Designing a minibinder against ribosomal RNA small subunit methyltransferase A

The target was ribosomal RNA small subunit methyltransferase A from Acinetobacter baylyi.

Target sequence: MEVFMYQINALNPKEEGHKARKRFGQNFLHDQRVIAKIVRSVNPRPGDNVVEIGPGLAALTSPLIGECDALTVVELDRDLAAGLPDRVPHPERLTIVEADALKYDFSQLATQESPLRVVGNLPYNISTPLLFHLLEFGDKVKDMHFMLQKEVVDRITAEPNTKEYGRLSVMIQYFCQPTFLFEVPAGAFNPPPKVTSAVFRLVPYKEKPIVAKDEKALSRLVGHVFTQRRKTLRNSLKGMLADDAFDKAGIDPMARPETLTLAQFVALSDQMVP

Starting binder sequence: DEEIEEYVNEFIEGDFEPKGDIVDFIQMMVYKLGIDNAEKILEAFEKADVTDEEKKEMVELAKAYLRELIEEYQ

The two are predicted to dock like this:
Amino acid sequence: MEVFMYQINALNPKEEGHKARKRFGQNFLHDQRVIAKIVRSVNPRPGDNVVEIGPGLAALTSPLIGECDALTVVELDRDLAAGLPDRVPHPERLTIVEADALKYDFSQLATQESPLRVVGNLPYNISTPLLFHLLEFGDKVKDMHFMLQKEVVDRITAEPNTKEYGRLSVMIQYFCQPTFLFEVPAGAFNPPPKVTSAVFRLVPYKEKPIVAKDEKALSRLVGHVFTQRRKTLRNSLKGMLADDAFDKAGIDPMARPETLTLAQFVALSDQMVP
Amino acid sequence: DEEIEEYVNEFIEGDFEPKGDIVDFIQMMVYKLGIDNAEKILEAFEKADVTDEEKKEMVELAKAYLRELIEEYQ
Repeated sequence: MEVFMYQINALNPKEEGHKARKRFGQNFLHDQRVIAKIVRSVNPRPGDNVVEIGPGLAALTSPLIGECDALTVVELDRDLAAGLPDRVPHPERLTIVEADALKYDFSQLATQESPLRVVGNLPYNISTPLLFHLLEFGDKVKDMHFMLQKEVVDRITAEPNTKEYGRLSVMIQYFCQPTFLFEVPAGAFNPPPKVTSAVFRLVPYKEKPIVAKDEKALSRLVGHVFTQRRKTLRNSLKGMLADDAFDKAGIDPMARPETLTLAQFVALSDQMVP
Repeated sequence: DEEIEEYVNEFIEGDFEPKGDIVDFIQMMVYKLGIDNAEKILEAFEKADVTDEEKKEMVELAKAYLRELIEEYQ
């Protein structure tokens, strides 16, 4: 008895598995004013091709399906997917894709004339991989509305010369225009979570305003310098650039990466050696 | 896999502050290498021979995140 209780206590809060289960099972969005504000921000219209990723307990699913002619949900858990029609109004409008959203080919749900409007309340641990996966579908995605931890949203939407600005900021903003919409107070959930959430919008560009010669080179350069953000660009990028790269790009080699705009990162990436 | 080792070495040589940058780097690895490779990524971090105490702490945070991801995703 005592040994069992002691072992449970020894598996104390550095075990992130405990935290993840508590998060999934304990914090339900219930504030109807917040829910209405999210749905209003999405502004679904008749004929829209709306896709919800990870419907969870259907907190957003129910009001969304009430505003849509049809709603597709992507859900990995077979038991949750099977139970979902019983939790929502208008189940005849619901299409359920039982799939792993990180692997699913979302182009199967879209056409040029019916691009996706994606909505989701995303768990933190897969948010970045999922966002980049969705961005691979380009103009088949019209817009995306997500709720995430505010810290993550702040990094996605950050401007140069802020503490939040980094690789996520640059690489998301290369593909789409982010908009911070509003904070979601902890009191909107029962029980309240320890962190504040935020809602934001991503609008993929139909034509990127800034185009790198090699997007993999851009990604490599940006990812690398932000692993060494306290170094100058000259020091972090030794051996990766042509000899006159900083001059051709018009960039101070003594600059720190958080001071560079997206356009400057693209210009510098265009000078990378193979 | 050589690609996994390249990312692990870059992580170990990195200077991450704030700690949110650590999670961002690991999430980028998962995106680039695929979620199915998360166990191989964890194994590569477990094999890393790191002597610097600050680097050891970074590696332990990376391993903790990957263990949680693997457990949750299965």

Every structure and binding outcome described here was predicted by computation, and none was measured.

The first mutant, I35L, changed a binder loop residue that rested against the target's Leu102. The swap was predicted to weaken binding, so the starting design remained the baseline. Leu35 found no steady partner, the binder shifted, and its Val30 and Tyr73 lost contact with target Pro129 and Asp100, respectively. Both side chains are hydrophobic and equal in size, so the difference probably lay in where they branch.

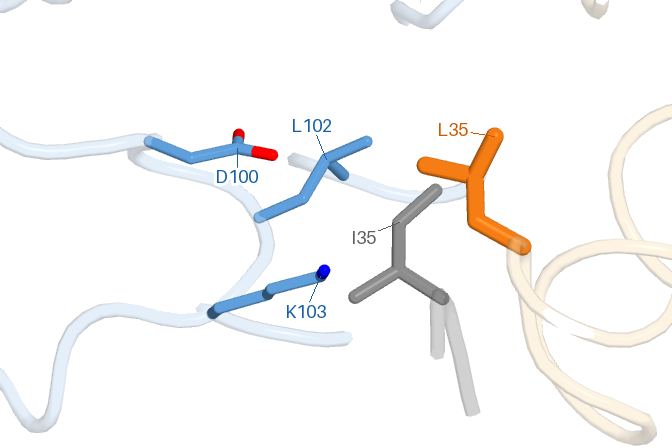
I35L is shown beside target Asp100, Leu102 and Lys103, with the old side chain in gray, the new one in orange and target residues in blue. The close-ups each come from a single predicted structure, whose polar contacts are dashed; a bond that most other predictions lack is treated as absent in the text.

Y73W enlarged a ring in the binder's fourth helix, where Tyr73 hydrogen bonded to target Asp100 and lay against both it and Leu102. Computed binding stayed about the same, and the swap was not kept. Tryptophan preserved those contacts and also reached target Arg23, Phe24 and Ile126, while binder Val30 left target Pro129. Touching more of the target brought no evident benefit here.

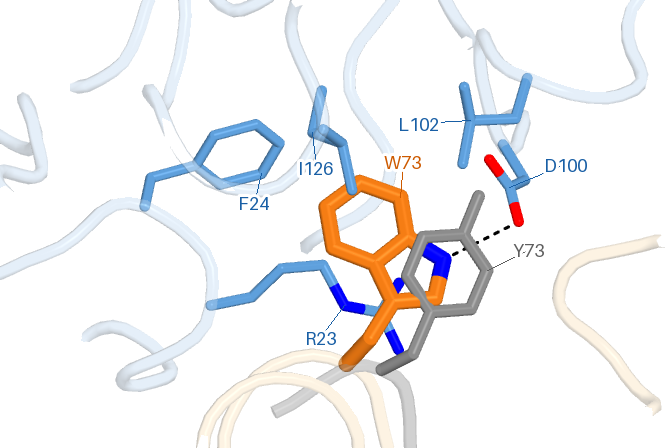
Y73W is shown with target Arg23, Phe24, Asp100, Leu102 and Ile126.

In the binder's second helix, Q27L replaced a glutamine that hydrogen bonded to the target's Tyr124 backbone and to Thr128, while packing against Thr128 and Pro129. The modelled interface deteriorated, and the baseline stood. Leu27 touched target Asn125 and Pro129 but made neither hydrogen bond, and binder Val30 and Ile35 lost their contacts. This site probably suits an amide that can pair with the polar groups it covers.

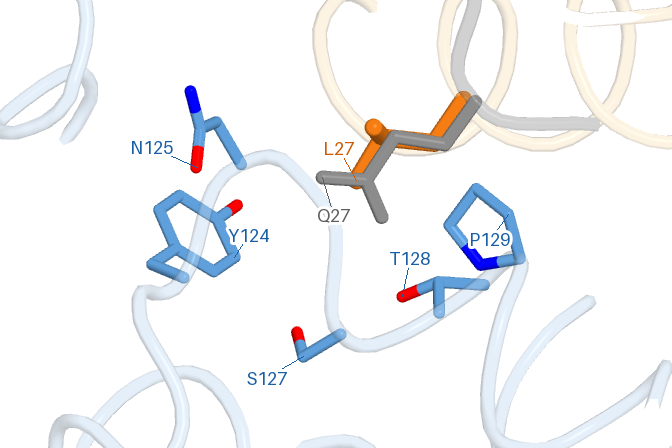
Q27L is shown with target Tyr124, Asn125, Ser127, Thr128 and Pro129.

F25S+Y73D exchanged two aromatic binder residues for small polar ones. Phe25, in the second helix, had leaned on target Thr227, and Tyr73 on target Asp100 and Leu102. The pair was expected to reduce affinity and was dropped. In a shifted pose, Ser25 only grazed target Arg167, and Asp73 formed a salt bridge with target Arg23 in place of the old contacts. Lost ring packing was a plausible cause, though the cost could not be assigned to either swap.

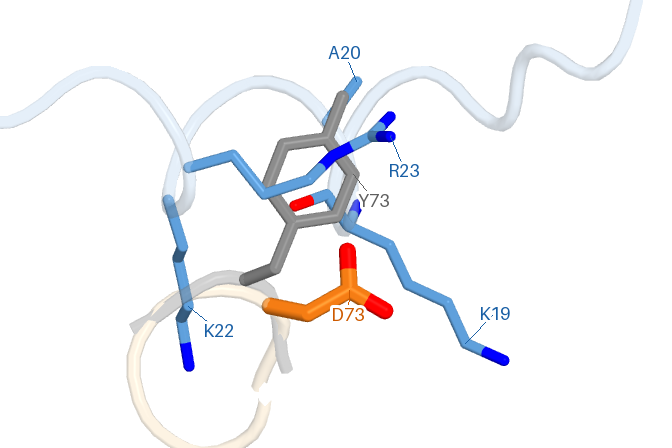
Y73D is shown near target Lys19, Ala20, Lys22 and Arg23, with the old binder laid onto the new pose.

E6Y+I22M altered positions in the binder's first and second helices, neither of which had a steady target contact. Computed binding went up, and this mutant became the baseline. Tyr6 brushed target Arg220, and Met22 settled against target Phe4. The binder also moved, bringing its Val23 onto Phe4 and its Glu72 onto target Lys22, while giving up some contacts, including the hydrogen bond from its Tyr73 to target Asp100. Hydrophobic packing around Phe4 may have helped, but neither swap was tested alone.

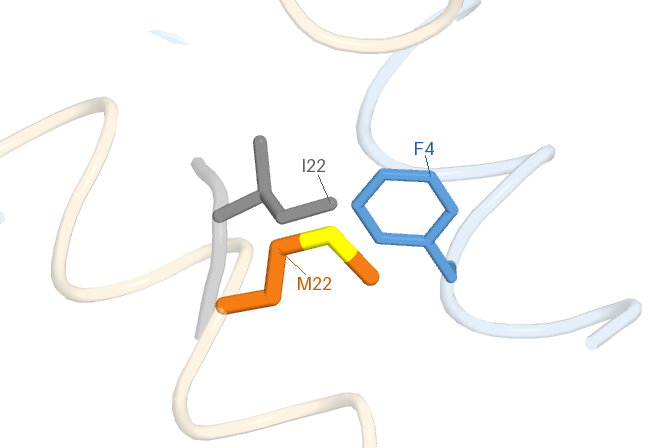
I22M is shown with target Phe4.

Next came M22F+E72D. Binder Met22 lay against target Phe4, while Glu72, in the fourth helix, touched target Lys22 and Arg23 and bonded to the latter through its own backbone. The combination was predicted to be deleterious and was set aside. Phe22 had no lasting target contact, and Asp72 merely skimmed target Ala20, Arg21 and Lys22. A rigid ring may have fitted less well than flexible methionine, or the shorter acid may have lacked reach.

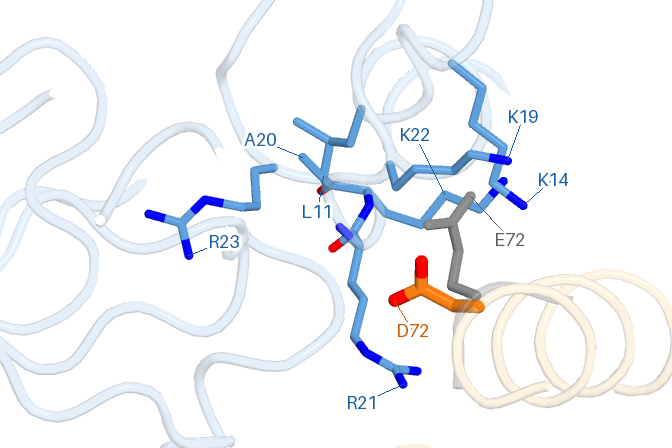
E72D is shown with target residues including Ala20, Arg21, Lys22 and Arg23.

F25Y added a hydroxyl to the binder ring that rested on target Thr227. It was predicted to strengthen binding and joined the baseline. Tyr25 packed against the same threonine with no new hydrogen bond, so the contacts did not explain the gain.

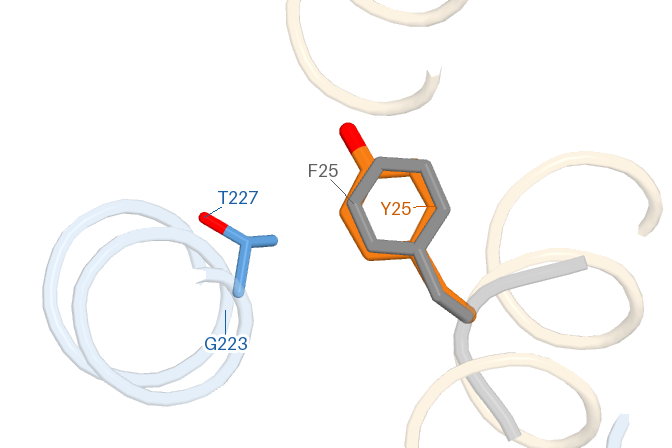
F25Y is shown with target Gly223 and Thr227.

Y73H put a smaller, more polar ring where binder Tyr73 now touched target Phe24, Leu76, Asp100, Leu102 and Ile126. The predicted effect was neutral, and tyrosine stayed. His73 contacted only Asp100, to which it hydrogen bonded. That bond may have offset the lost packing.

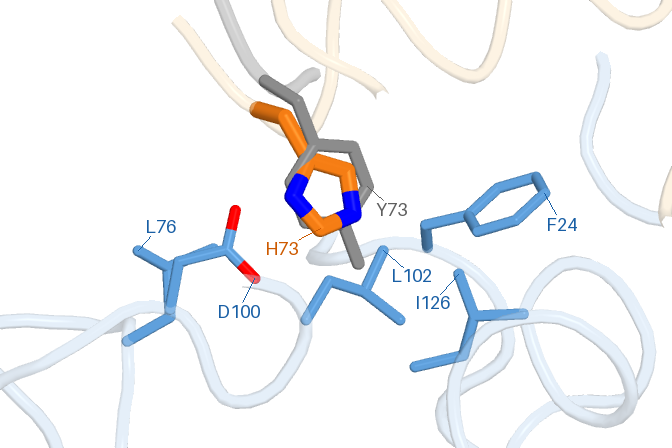
Y73H is shown with target Phe24, Leu76, Asp100, Leu102 and Ile126.

E10R reversed a charge in the binder's first helix, where Glu10 hydrogen bonded to target His224 and packed against His224 and Thr227. Computed binding went down sharply, and the swap was discarded. Yet Arg10 hydrogen bonded to both of those residues, and other contacts appeared along the binder's second helix. Charge was the likelier explanation: this part of the target carries Arg220, Arg229 and Arg230, which would tend to repel another arginine.

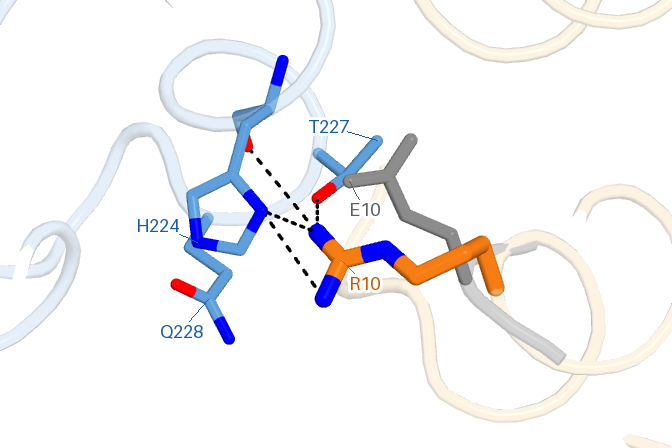
E10R is shown with target His224, Thr227 and Gln228.

Y6E+Q27T restored the binder's original glutamate at position 6 and shortened the side chain at 27. In the baseline, Tyr6 lay against target Arg220, while Gln27 bonded to the backbone of target Ser127 and Thr128 and packed against Thr128 and Pro129. The modelled interface deteriorated greatly, so neither swap was carried forward. Glu6 had no steady partner, Thr27 kept only Pro129, and the pose shifted, separating binder Glu10 from target His224. Threonine was probably too short to reach the target backbone, in line with the bonds lost in Q27L, although Y6E may have shared the blame.

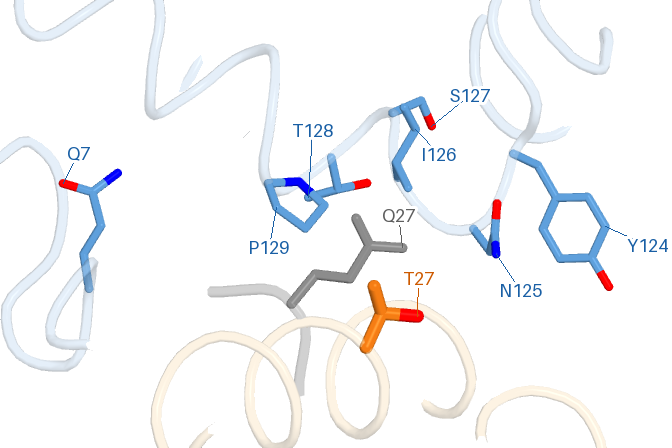
Q27T is shown with target Gln7 and the stretch from Tyr124 to Pro129.

K32E reversed the charge of a lysine in the binder's second helix that hydrogen bonded to target Ser219. This swap was expected to enhance affinity, and the mutant became the baseline. Glu32 kept the bond to Ser219. Elsewhere, binder Asp24 moved its salt bridge from target Arg167 to Arg155 and gained contact with Leu168. An acid plausibly suited this arginine-rich surface better, although Glu32 formed no salt bridge itself.

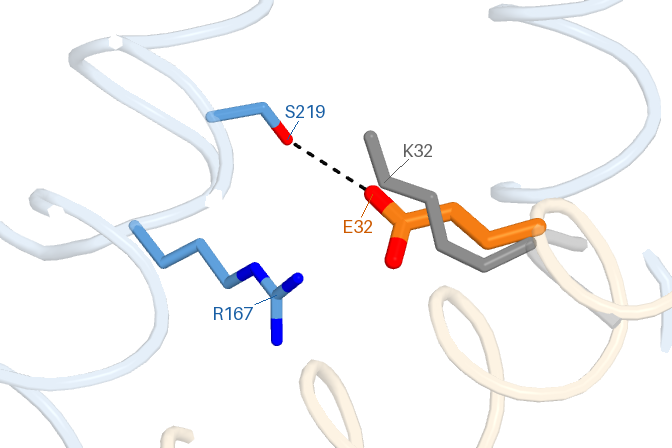
K32E is shown with target Arg167 and Ser219.

G14E+R67Y changed a binder loop glycine that lightly touched target Thr227 and a fourth-helix arginine with no steady target contact. The pair was predicted to be strongly deleterious and was not kept. Glu14 packed against target Thr227 and Gln228 and hydrogen bonded to the latter, while Tyr67 found no partner. However, binder Asp15 lost both its backbone bond to Thr227 and its salt bridge to target Arg230. Glycine may have allowed a loop shape that positioned Asp15, though an effect of R67Y could not be excluded.

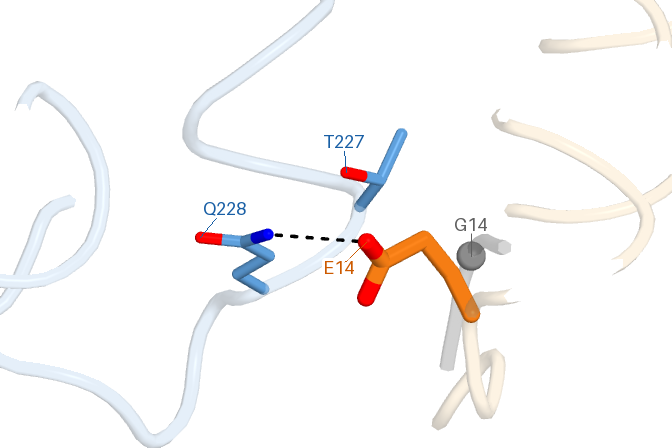
G14E is shown with target Thr227 and Gln228.

Y73H was then tried on the baseline containing Glu32, where binder Tyr73 touched target Leu76, Asp100 and Ile126. Computed binding was essentially unchanged, and the baseline kept tyrosine. His73 hydrogen bonded to target Asp100, packed against it, Leu102 and Ile126, and bonded through its backbone to target Lys103. The position again seemed to tolerate different rings.

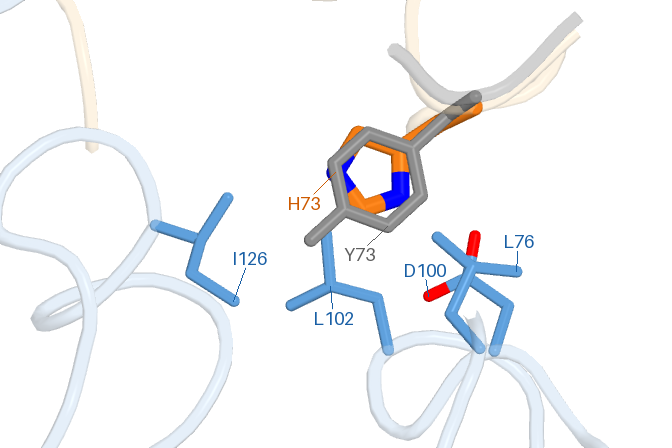
Y73H is shown with target Leu76, Asp100, Leu102 and Ile126.

E10L placed a hydrophobic residue at binder Glu10, which by now formed a salt bridge with target Arg220 as well as its hydrogen bond to His224 and its packing against His224 and Thr227. The swap was predicted to weaken binding, and glutamate stayed. Leu10 retained the packing but lost both polar interactions, while binder Tyr6 picked up a bond to His224. Together with E10R, this suggested that negative charge mattered here: removing it was costly, and reversing it more so.

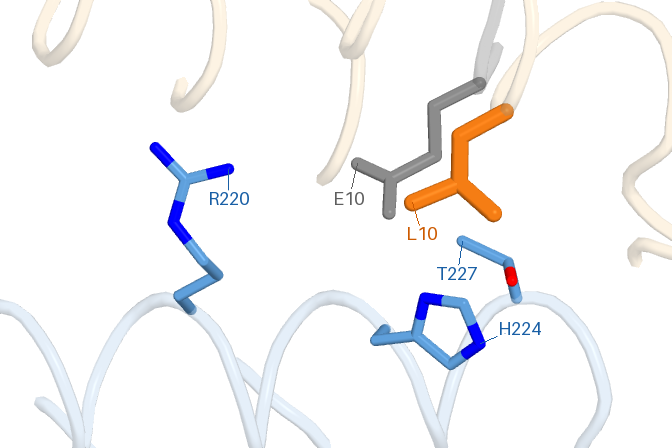
E10L is shown with target Arg220, His224 and Thr227.

Y25F removed the hydroxyl from binder Tyr25, which sat against target Thr227. The modelled interface neither improved nor deteriorated appreciably, so tyrosine remained. Phe25 made the same contact, and binder Tyr7 gained a hydrogen bond to target Arg220. The earlier advantage of tyrosine may therefore have depended on the surrounding sequence.

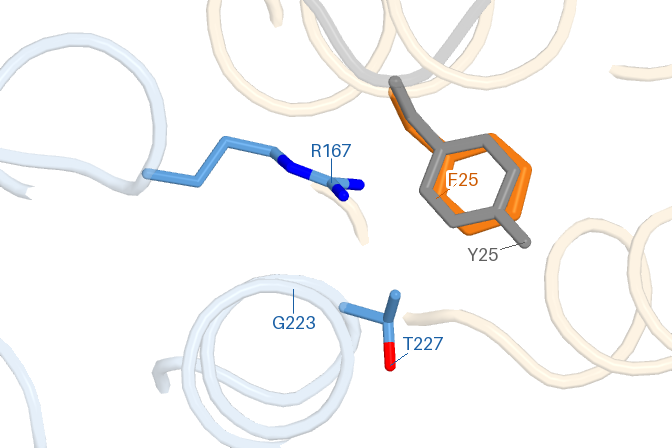
Y25F is shown with target Arg167, Gly223 and Thr227.

The best design overall carried E6Y+I22M+F25Y+K32E. It was predicted to bind far better than the starting design, and its interface was modelled with confidence.

Final binder sequence: DEEIEYYVNEFIEGDFEPKGDMVDYIQMMVYELGIDNAEKILEAFEKADVTDEEKKEMVELAKAYLRELIEEYQ

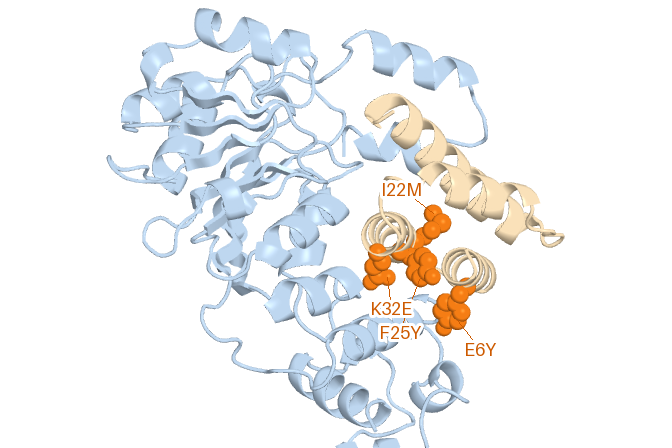
The final complex is shown with the target in pale blue, the binder in pale orange and the side chains that differ from the start as orange spheres.

Taken together, the predictions favored acidic binder residues facing the target's basic surface. Glu10 had the clearest support, engaging target Arg220 and His224, and glutamate was preferred to lysine at binder position 32. Binder Asp15, Asp21 and Asp24 paired with target Arg230, Arg229 and Arg155, respectively, although none was swapped. At binder position 27, the predictions favored glutamine, long and polar enough to bond to the target backbone around Tyr124 and Thr128. Nearby, the untested binder residues Met28 and Tyr31 covered the patch around target Phe132.

An aromatic ring suited binder position 25, against target Thr227, with tyrosine at least as good as phenylalanine. Binder Tyr6 and Met22 were favored as a pair, and position 73 accepted tyrosine, tryptophan or histidine about equally. The predictions argued against arginine or leucine at binder position 10, leucine at 27 or 35, and removing the rings at 25 and 73 together. Less certainly, since the evidence came from paired swaps, they also disfavored shortening Gln27 or Glu72, placing phenylalanine at 22, and replacing Gly14 in the binder's loop.